# A minibinder at the surface of FliS

Target, the flagellar secretion chaperone FliS from the Terrabacteria group: MTMGTNAQRSRYNRDAVLSATPVRLLTMLYDRLLLDLNRAEAAQQRQDWQMASDNLIHAQAIVSELSTSLNVDAWDGGEGLFSLYTYVSTAMVSANTHRDPARTHECISLLEPLRLTWHEAAEMLPAAPAPVARLSGELGIG

Starting binder, 91 residues in four helices: MTKKQKKKLKKFFKRFLKWYKKFEKYLKKSLGKKDFKKFKKFKKKVKKDAKKVDDPEVAEKYFNQIEDAFFPPEEREEQALRVAKILFENQ

Structure prediction before any mutation:
């Protein structure tokens, strides 16, 4: 077991996430979420149930992180968005257990407009700050 | 607020209201009354604020709230490990 190599990779990935703006992280999570869901729907259509399930489970992990990370009190839309995340999480379980591509497609239809909206929000913000200063602080001066 | 930022905020409101209108009946059936009431309350706020997009306070509120809502600073390090796993590691 080579702890040094895995620890270095994990630290680099963590630092990459920490150096991104919050809106950029949101777009990254939503991009992967919609990729997972599109892959799951395609797999369901060809009856590749293992591939569909793997992608739906990963999509559920992303929604769980979005729900957990959401500070509902900081944004007027937070309670509504939290309710949406609860709904799509349930819908993804249903899509998987019932092998139902229509339920997967419903999740895509609900989430894709939000993905586009977060990308527009990211474009409204200034260019990301220089990551070197932030990464230096995060890399363990402390 | 710049003209570009106002345009993006108007588009943000338009997308949320269009999304809500398209899925309102389904959300009413699929969510419990408590959770649907939260969506209804949010939609009313968005509709009201969309008429005030030229107000710098409204625009600044939405930008700041979006940034603060999704990755609060006090939890960023723990979140960074989870998010990095989700995005970059074995799925």
């Amino acid at each position: 077991m080579t702890m040094g190599t895995n620890a270095q990779r994990s630290r680099y990935n963590r630092d990459a996430v920490l150096s991104a703006t919050p809106v950029r992280l949101l777009t990254m999570l939503y991009d992967r979420l919609l990729l997972d869901l599109n892959r799951a729907e395609a797999a369901q259509q060809r009856q590749d149930w293992q591939m569909a399930s793997d992608n739906l489970i990963h999509a559920q992990a992303i929604v769980s992180e979005l729900s957990t990370s959401l500070n509902v009190d900081a944004w007027d839309g937070g309670e509504g968005l939290f309710s949406l995340y609860t709904y799509v999480s349930t819908a993804m379980v249903s899509a998987n257990t019932h092998r139902d591509p229509a339920r997967t497609h419903e999740c895509i239809s609900l989430l894709e407009p939000l993905r586009l909206t977060w990308h527009e929000a990211a474009e409204m913000l200034p260019a990301a700050p220089a990551p070197v200063a932030r990464l230096s602080g995060e890399l363990g001066i402390g | 607020m710049t003209k570009k930022q106002k345009k993006k905020l108007k588009k943000f409101f338009k997308r949320f209201l269009k999304w809500y209108k398209k899925f309102e009946k389904y959300l009413k059936k699929s969510l419990g009354k408590k959770d649907f009431k939260k969506f209804k309350k949010f939609k009313k706020k968005v509709k009201k604020d969309a008429k005030k997009v030229d107000d710098p306070e409204v625009a600044e509120k939405y930008f700041n709230q979006i940034e603060d809502a999704f990755f609060p600073p006090e939890e960023r390090e723990e979140q960074a490990l989870r998010v990095a796993k989700i995005l970059f590691e074995n799925q």

The site is mostly helical. Binder helices 1 and 2 face FliS residues around Trp75 and Tyr87, with helix 1 also following the stretch from FliS Leu110 to Met124. Helix 3 approaches FliS Asn71 and Trp118, and helix 4 lies by FliS Val17, Leu29 and Glu65.

All structures and binding effects described here are computed rather than measured. Each mutant is compared with the parent, the best design at that point. Residues belong to the binder unless introduced as FliS residues.

## Helix 4 and the edges of the site

Estimate whether Glu67→Arg + Phe88→Tyr improves, impairs, or maintains binding.

Prediction: Likely improves. Position 67 trades FliS Leu125 for FliS Pro22, while Tyr88 keeps the contact with FliS Asn13 and adds FliS Val17, which Ala80 releases. Broader packing by the ring may help, but either mutation could be responsible. This mutant becomes the parent.

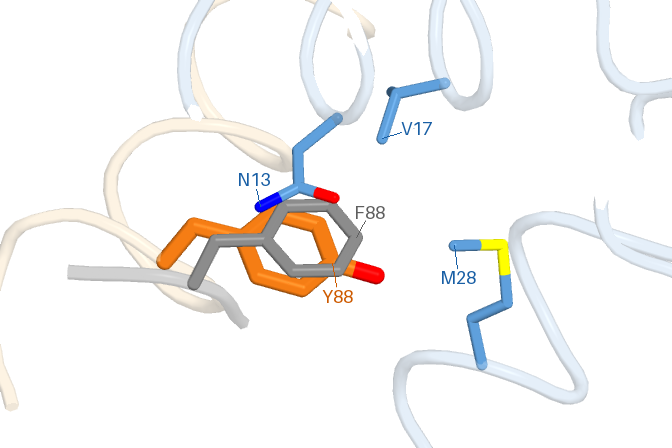
Phe88→Tyr beside FliS Asn13, Val17 and Met28, with the old side chain gray, the new one orange and target residues blue. Each close-up shows one of several predicted models, with close polar atoms joined by dashes; some don't hold up in repeat predictions, and the text doesn't count them.

Indicate whether Tyr26→Leu + Phe42→Tyr raises, lowers, or preserves binding to the target.

Prediction: Lowers it. Tyr26 hydrogen-bonds to FliS Tyr87 and Glu106 and rests against both, as well as FliS Leu110; leucine keeps only the last contact. Tyr42 replaces packing against FliS Trp75 with a hydrogen bond and adds another to the FliS Gly77 backbone. These bonds apparently do not repay the losses, and the parent stays.

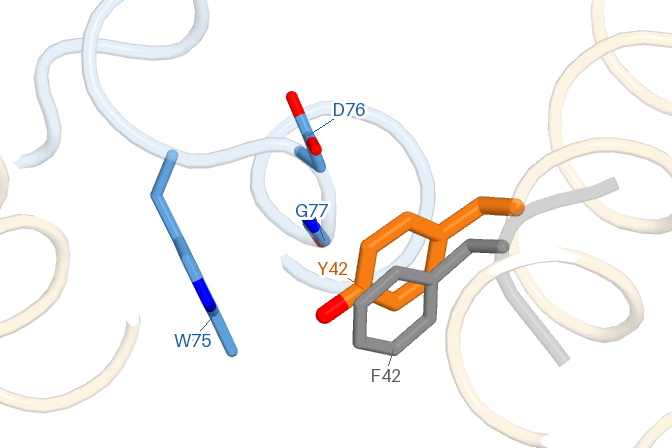
Phe42→Tyr beside FliS Trp75, Asp76 and Gly77.

Does Tyr26→Phe + Val83→Leu reduce how well the binder holds onto the target?

Prediction: Yes, the expected hold is greatly reduced. No reliable bound arrangement emerges, so only the old contacts offer clues. Phenylalanine lacks the hydroxyl that bonds to FliS Tyr87 and Glu106, and leucine may crowd the space Val83 occupies against FliS Val17 and Leu29. Neither mutation is kept.

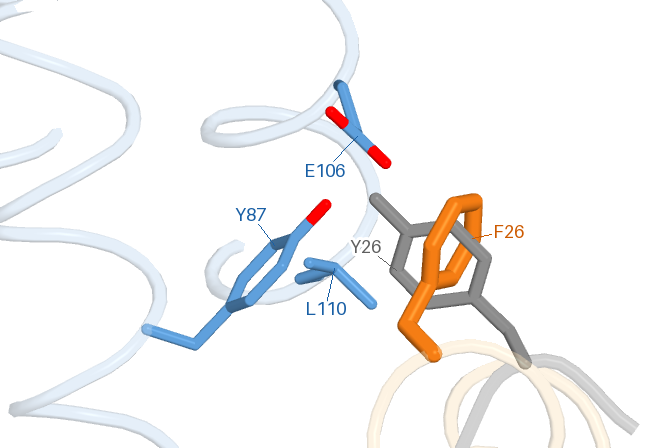
Tyr26→Phe with FliS Tyr87, Glu106 and Leu110.

## Helix 3 and the following loop

What does Phe70→Ser + Ala84→Pro do to the strength of the complex?

Prediction: Weakens it sharply. Phe70 sits among FliS Leu26, Leu70, Trp75, Leu81 and Trp118, whereas serine reaches only the first, probably leaving a hydrophobic pocket underfilled. Pro84 adds a contact with FliS Asn13, but proline lacks a backbone NH and may disturb helix 4. The parent is unchanged.

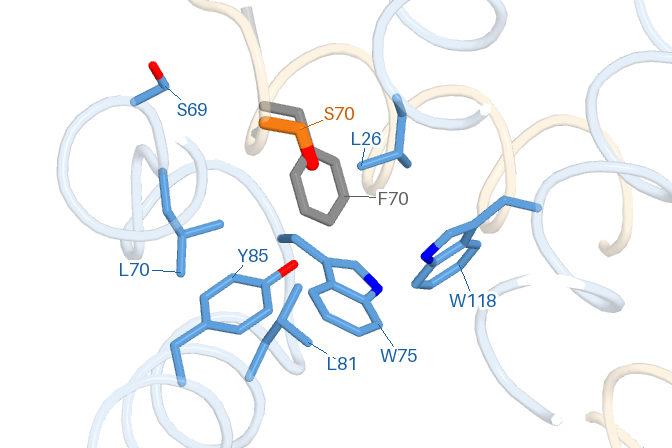
Phe70→Ser among FliS Leu26, Leu70, Trp75, Leu81 and Trp118.

Estimate whether Phe16→Val + Phe23→Tyr + Phe71→Leu + Val83→Asp improves, impairs, or maintains binding.

Prediction: Likely impairs, and severely. The binder cannot be placed with confidence. In the parent, Phe16 grazes FliS Thr117, Phe23 meets FliS Ser109 and Leu110, and Phe71 covers FliS Pro22, Leu25 and Leu26. Asp83 would put a charge against nonpolar FliS Val17 and Leu29, a plausible cost that cannot be separated from the other changes. The mutant is discarded.

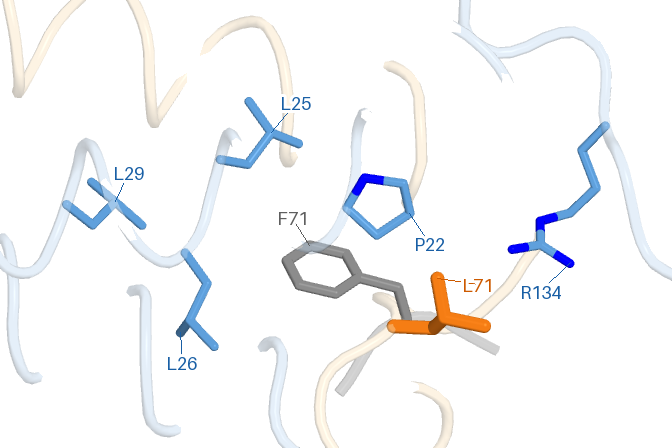
Phe71→Leu near FliS Pro22, Leu25, Leu26 and Leu29.

Indicate whether Phe39→Trp + Phe63→Val + Ala69→Met + Phe71→Tyr raises, lowers, or preserves binding.

Prediction: Roughly preserves it. Trp39 adds a hydrogen bond to the FliS Gly80 backbone, and the longer Met69 reaches FliS Trp118. However, Val63 only brushes FliS Met124 and Leu125, and Tyr71 leaves its hydrophobic patch for FliS Ser69 and Asn71. Gains and losses seem to cancel, and the parent stays.

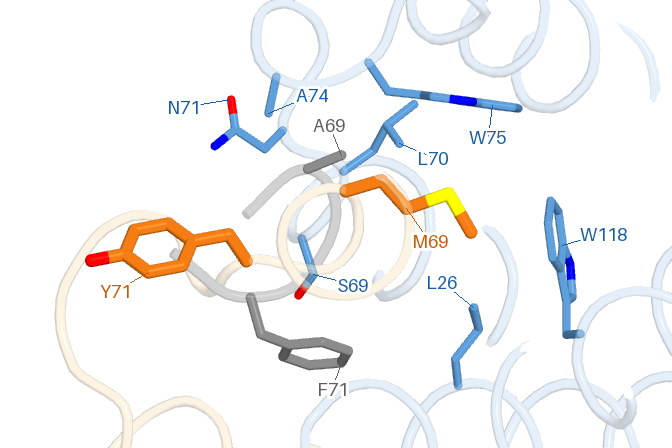
Ala69→Met + Phe71→Tyr near FliS Ser69, Asn71, Trp75 and Trp118.

## The two ends of helix 1

Does Tyr26→Lys + Leu81→Tyr loosen the binder's hold on the target?

Prediction: Yes, the modelled hold is much weaker. Lys26 loses the tyrosine's hydrogen bonds and scarcely reaches FliS Glu106 and Leu110, suggesting that a complementary charge is no substitute for the ring's fit. Tyr81 keeps FliS Arg14 but loses FliS Leu18, which may also matter. Both mutations are dropped.

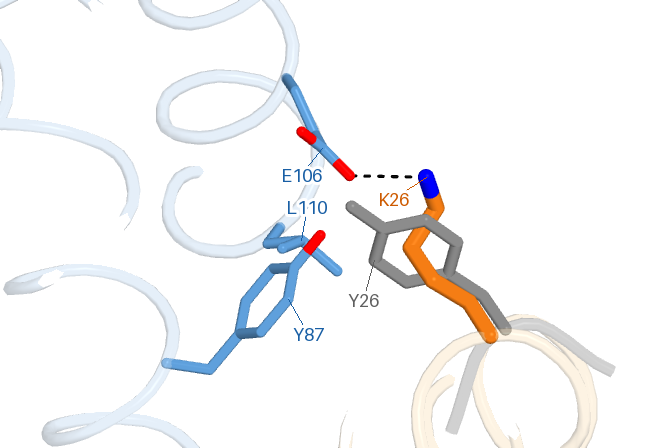
Tyr26→Lys with FliS Tyr87, Glu106 and Leu110.

What does Lys8→Leu + Lys38→His + Phe63→Ile + Phe71→Ala do to the strength of the complex?

Prediction: Strengthens it greatly. Leu8 gives up a salt bridge to FliS Glu123 but still lies against it and FliS Met124, whose nonpolar side chain should suit leucine. His38 adds a hydrogen bond to FliS Glu79. Ile63 retains only FliS Leu125, and Ala71 only FliS Pro22.

The binder also shifts: Phe12 and Phe16 now meet FliS Trp75, and Lys11 forms a salt bridge with FliS Glu120, although Tyr26 loses its bond to FliS Glu106. Smaller side chains may let helix 1 settle more closely, but no single mutation can take the credit. This mutant becomes the parent.

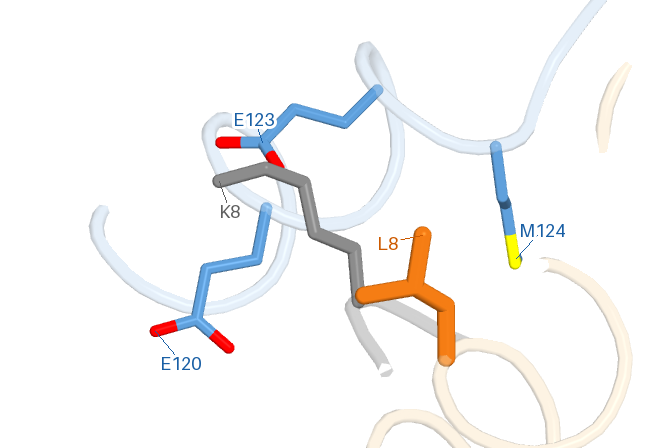
Lys8→Leu beside FliS Glu120, Glu123 and Met124.

Does Gln5→Phe + Asp49→Arg improve binding to the target?

Prediction: No, it makes computed binding worse. Phe5 turns a glancing contact with FliS Met124 into packing, and Arg49 replaces a like-charge approach to FliS Asp76 with a salt bridge. Both look favorable, so the local contacts do not explain the result. Elsewhere, His38 loses packing against FliS Glu79, and Ala71 leaves FliS Pro22. The parent stays.

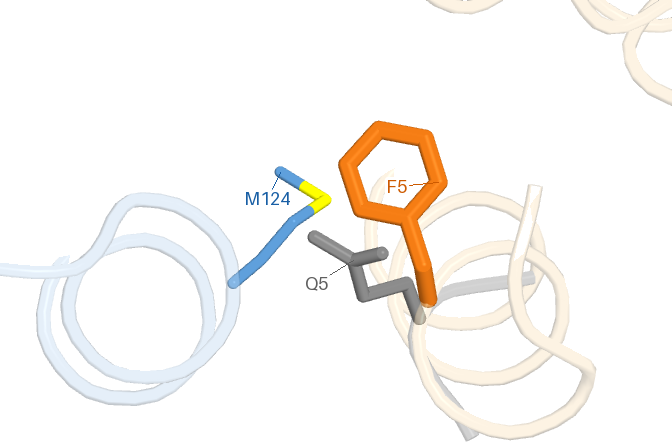
Gln5→Phe beside FliS Met124.

## Around FliS Asn71

Estimate whether Trp19→Ser + Ala69→His + Ala71→Met + Ile86→Asn improves, impairs, or maintains binding.

Prediction: Likely impairs, by a wide margin. There is no dependable model of this complex. The parent's Trp19 spans FliS Gly80, Leu81, Leu84 and Leu114 and hydrogen-bonds to the FliS Leu110 backbone, which serine is probably too small to reproduce. Added bulk near FliS Asn71 and Pro22, or the polar Asn86 by FliS Glu65, could contribute. None is carried forward.

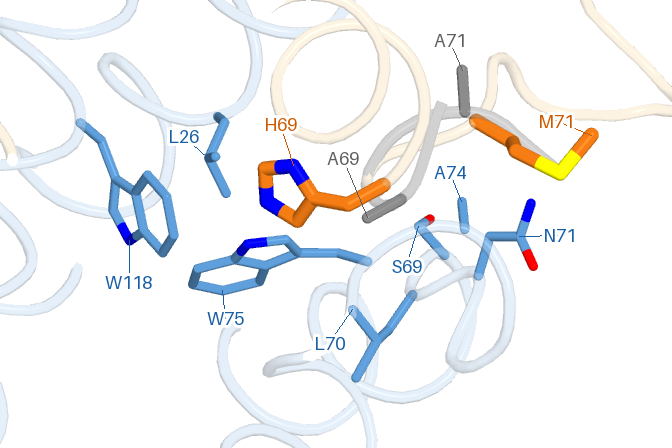
Ala69→His + Ala71→Met near FliS Leu26, Asn71, Trp75 and Trp118.

Indicate whether Lys22→Ser + Asp68→Glu raises, lowers, or preserves binding.

Prediction: Preserves it, more or less. Ser22 gives up lysine's packing and hydrogen bond with FliS Ser109. Glu68 turns faint contacts into packing against FliS Ala74 and a backbone hydrogen bond to FliS Asn71. The exchange appears even, and the parent is retained.

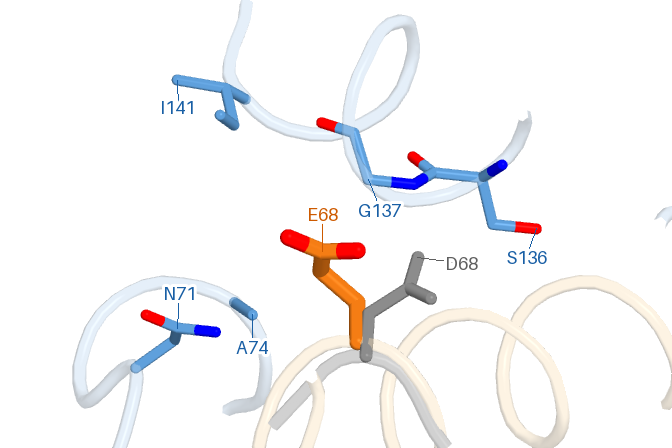
Asp68→Glu near FliS Asn71 and Ala74.

Does Gln65→Tyr + Phe70→Leu + Ala80→Val + Gln91→Trp reduce how well the binder holds on?

Prediction: Yes, the expected hold drops steeply. Tyr65 gains a hydrogen bond to FliS Asp76, Val80 reaches FliS Val17, and Trp91 meets FliS Ile57 and His58. But Leu70 abandons the phenylalanine's pocket for FliS Pro22, and Phe12 loses FliS Trp75, Trp118 and Ala121. Together with the serine mutant, this suggests that position 70 needs a ring's size and shape as well as hydrophobicity. The parent stays.

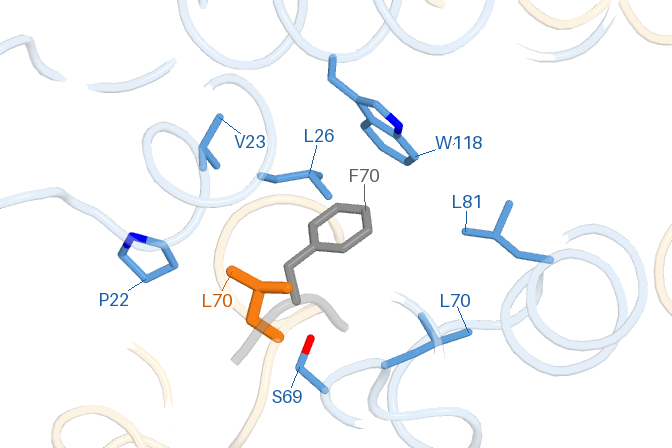
Phe70→Leu among FliS Pro22, Leu26, Leu70, Leu81 and Trp118.

What does Leu9→Val + Ala69→Tyr + Leu87→Tyr + Tyr88→Asn do to the strength of the complex?

Prediction: Weakens it greatly. Tyr69 keeps the backbone bond to FliS Asn71 and extends to FliS Leu26, Leu70, Leu81 and Trp118, the partners of Phe70 in the parent. Competition for that space may explain why the binder shifts and Phe12 loses contacts. Meanwhile, positions 9, 87 and 88 lose FliS Met124, Leu29 and Val17, respectively. The mutant is set aside.

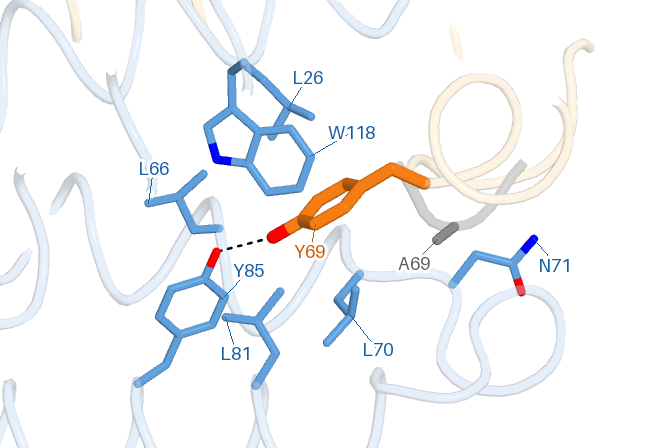
Ala69→Tyr among FliS Leu26, Leu70, Asn71, Leu81, Tyr85 and Trp118.

## The middle of helix 1

Does Phe16→Tyr + Phe39→Ile + Pro72→Leu + Glu77→His improve binding to the target?

Prediction: No, modelled binding is far worse. Tyr16 bonds to the FliS Gly77 backbone but loses FliS Leu81 and Trp118, perhaps because accommodating its hydroxyl displaces the ring. Ile39 loses FliS Gly80 and Ser83. Leu72 makes fuller contact with FliS Ser69, while position 77 still only skims FliS Leu18. The parent is kept.

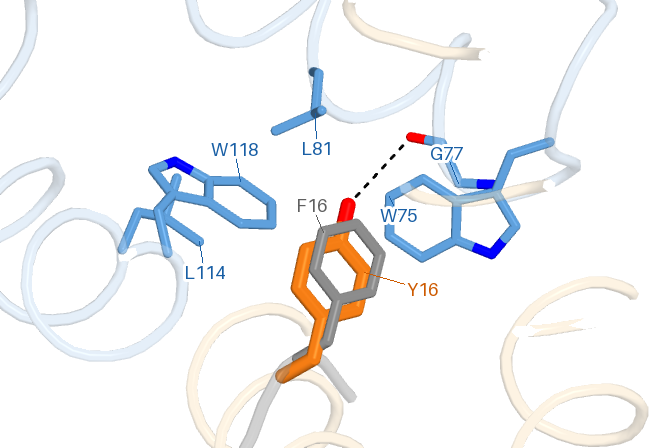
Phe16→Tyr among FliS Trp75, Gly77, Leu81, Leu114 and Trp118.

Estimate whether Phe12→Ser + Arg76→Tyr + Leu81→Phe + Gln91→Lys improves, impairs, or maintains binding.

Prediction: Likely impairs, and heavily. Phe12 lies against FliS Trp75, Thr117, Trp118, Ala121 and Met124; serine offers only a hydrogen bond to FliS Glu120. The binder moves, Phe16 loses FliS Trp75, and positions 81 and 91 make less contact. New packing of Tyr76 around FliS Pro22 apparently cannot compensate. The parent stays.

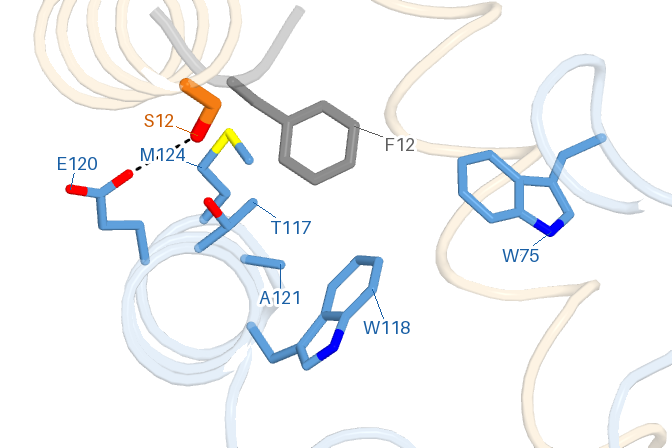
Phe12→Ser beside FliS Trp75, Thr117, Trp118, Glu120, Ala121 and Met124.

Indicate whether Phe12→Leu + His38→Val + Asp49→Lys + Glu74→Gln raises, lowers, or preserves binding.

Prediction: Lowers it sharply. Leu12 retains only FliS Thr117 and Ala121, the binder shifts, and Phe16 loses FliS Gly77, Leu81 and Leu114. Val38 cannot keep the hydrogen bond to FliS Glu79, Lys49 gains a salt bridge with FliS Asp76, and position 74 still has no stable partner. Both mutants lacking Phe12 move, suggesting that its ring helps seat helix 1. This mutant is also dropped.

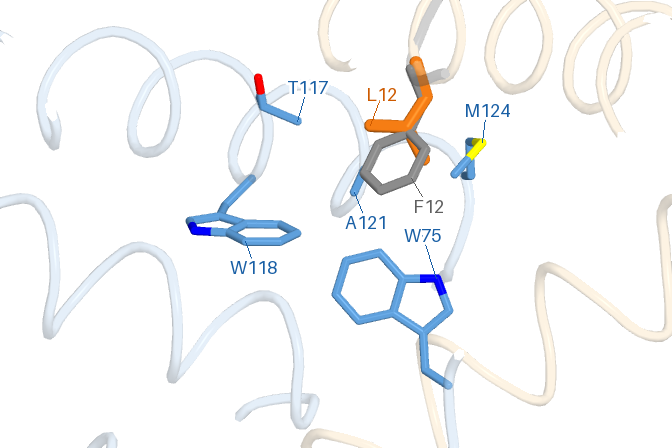
Phe12→Leu beside FliS Trp75, Thr117, Trp118, Ala121 and Met124.

## The whole interface

The best design carries Lys8→Leu + Lys38→His + Phe63→Ile + Glu67→Arg + Phe71→Ala + Phe88→Tyr. It is predicted to bind far better than the starting binder, with a confidently modelled interface.

Final sequence: MTKKQKKLLKKFFKRFLKWYKKFEKYLKKSLGKKDFKHFKKFKKKVKKDAKKVDDPEVAEKYINQIRDAFAPPEEREEQALRVAKILYENQ

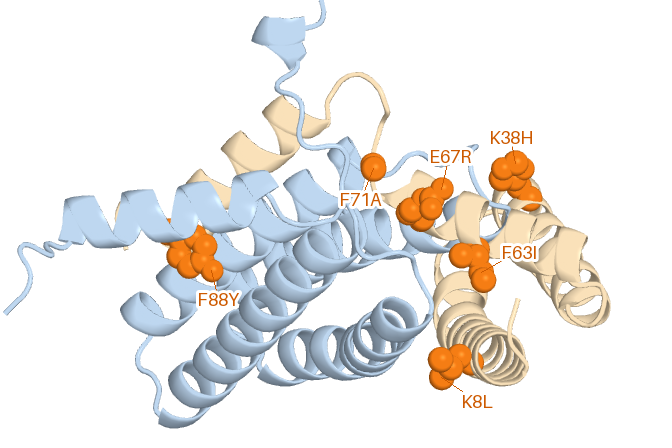
The final complex, with FliS pale blue, the binder pale orange and side chains that differ from the start as orange spheres.

The predictions favor an aromatic core, although every positional preference is inferred from mutations made in groups. Phe12 and Phe16 cover FliS Trp75 and Trp118, Trp19 lies against FliS Leu81, Leu84 and Leu114, and Phe70 fills the pocket by FliS Leu26 and Leu70. Further out, they favor tyrosine at 26 beside FliS Tyr87, and aliphatic Val83 and Leu87 against FliS Leu29. Polar contacts border this core: Lys11 and Arg15 pair with FliS Glu120, Arg82 with FliS Glu65, and the backbone of position 69 with FliS Asn71. Leu8, His38, Ile63 and a small Ala71 are favored as a set.

The predictions argue against shrinking the core rings, replacing Tyr26, crowding position 69 with a ring, enlarging or charging position 83, or placing proline at 84. An added hydrogen bond or salt bridge is not expected to make up for lost core packing.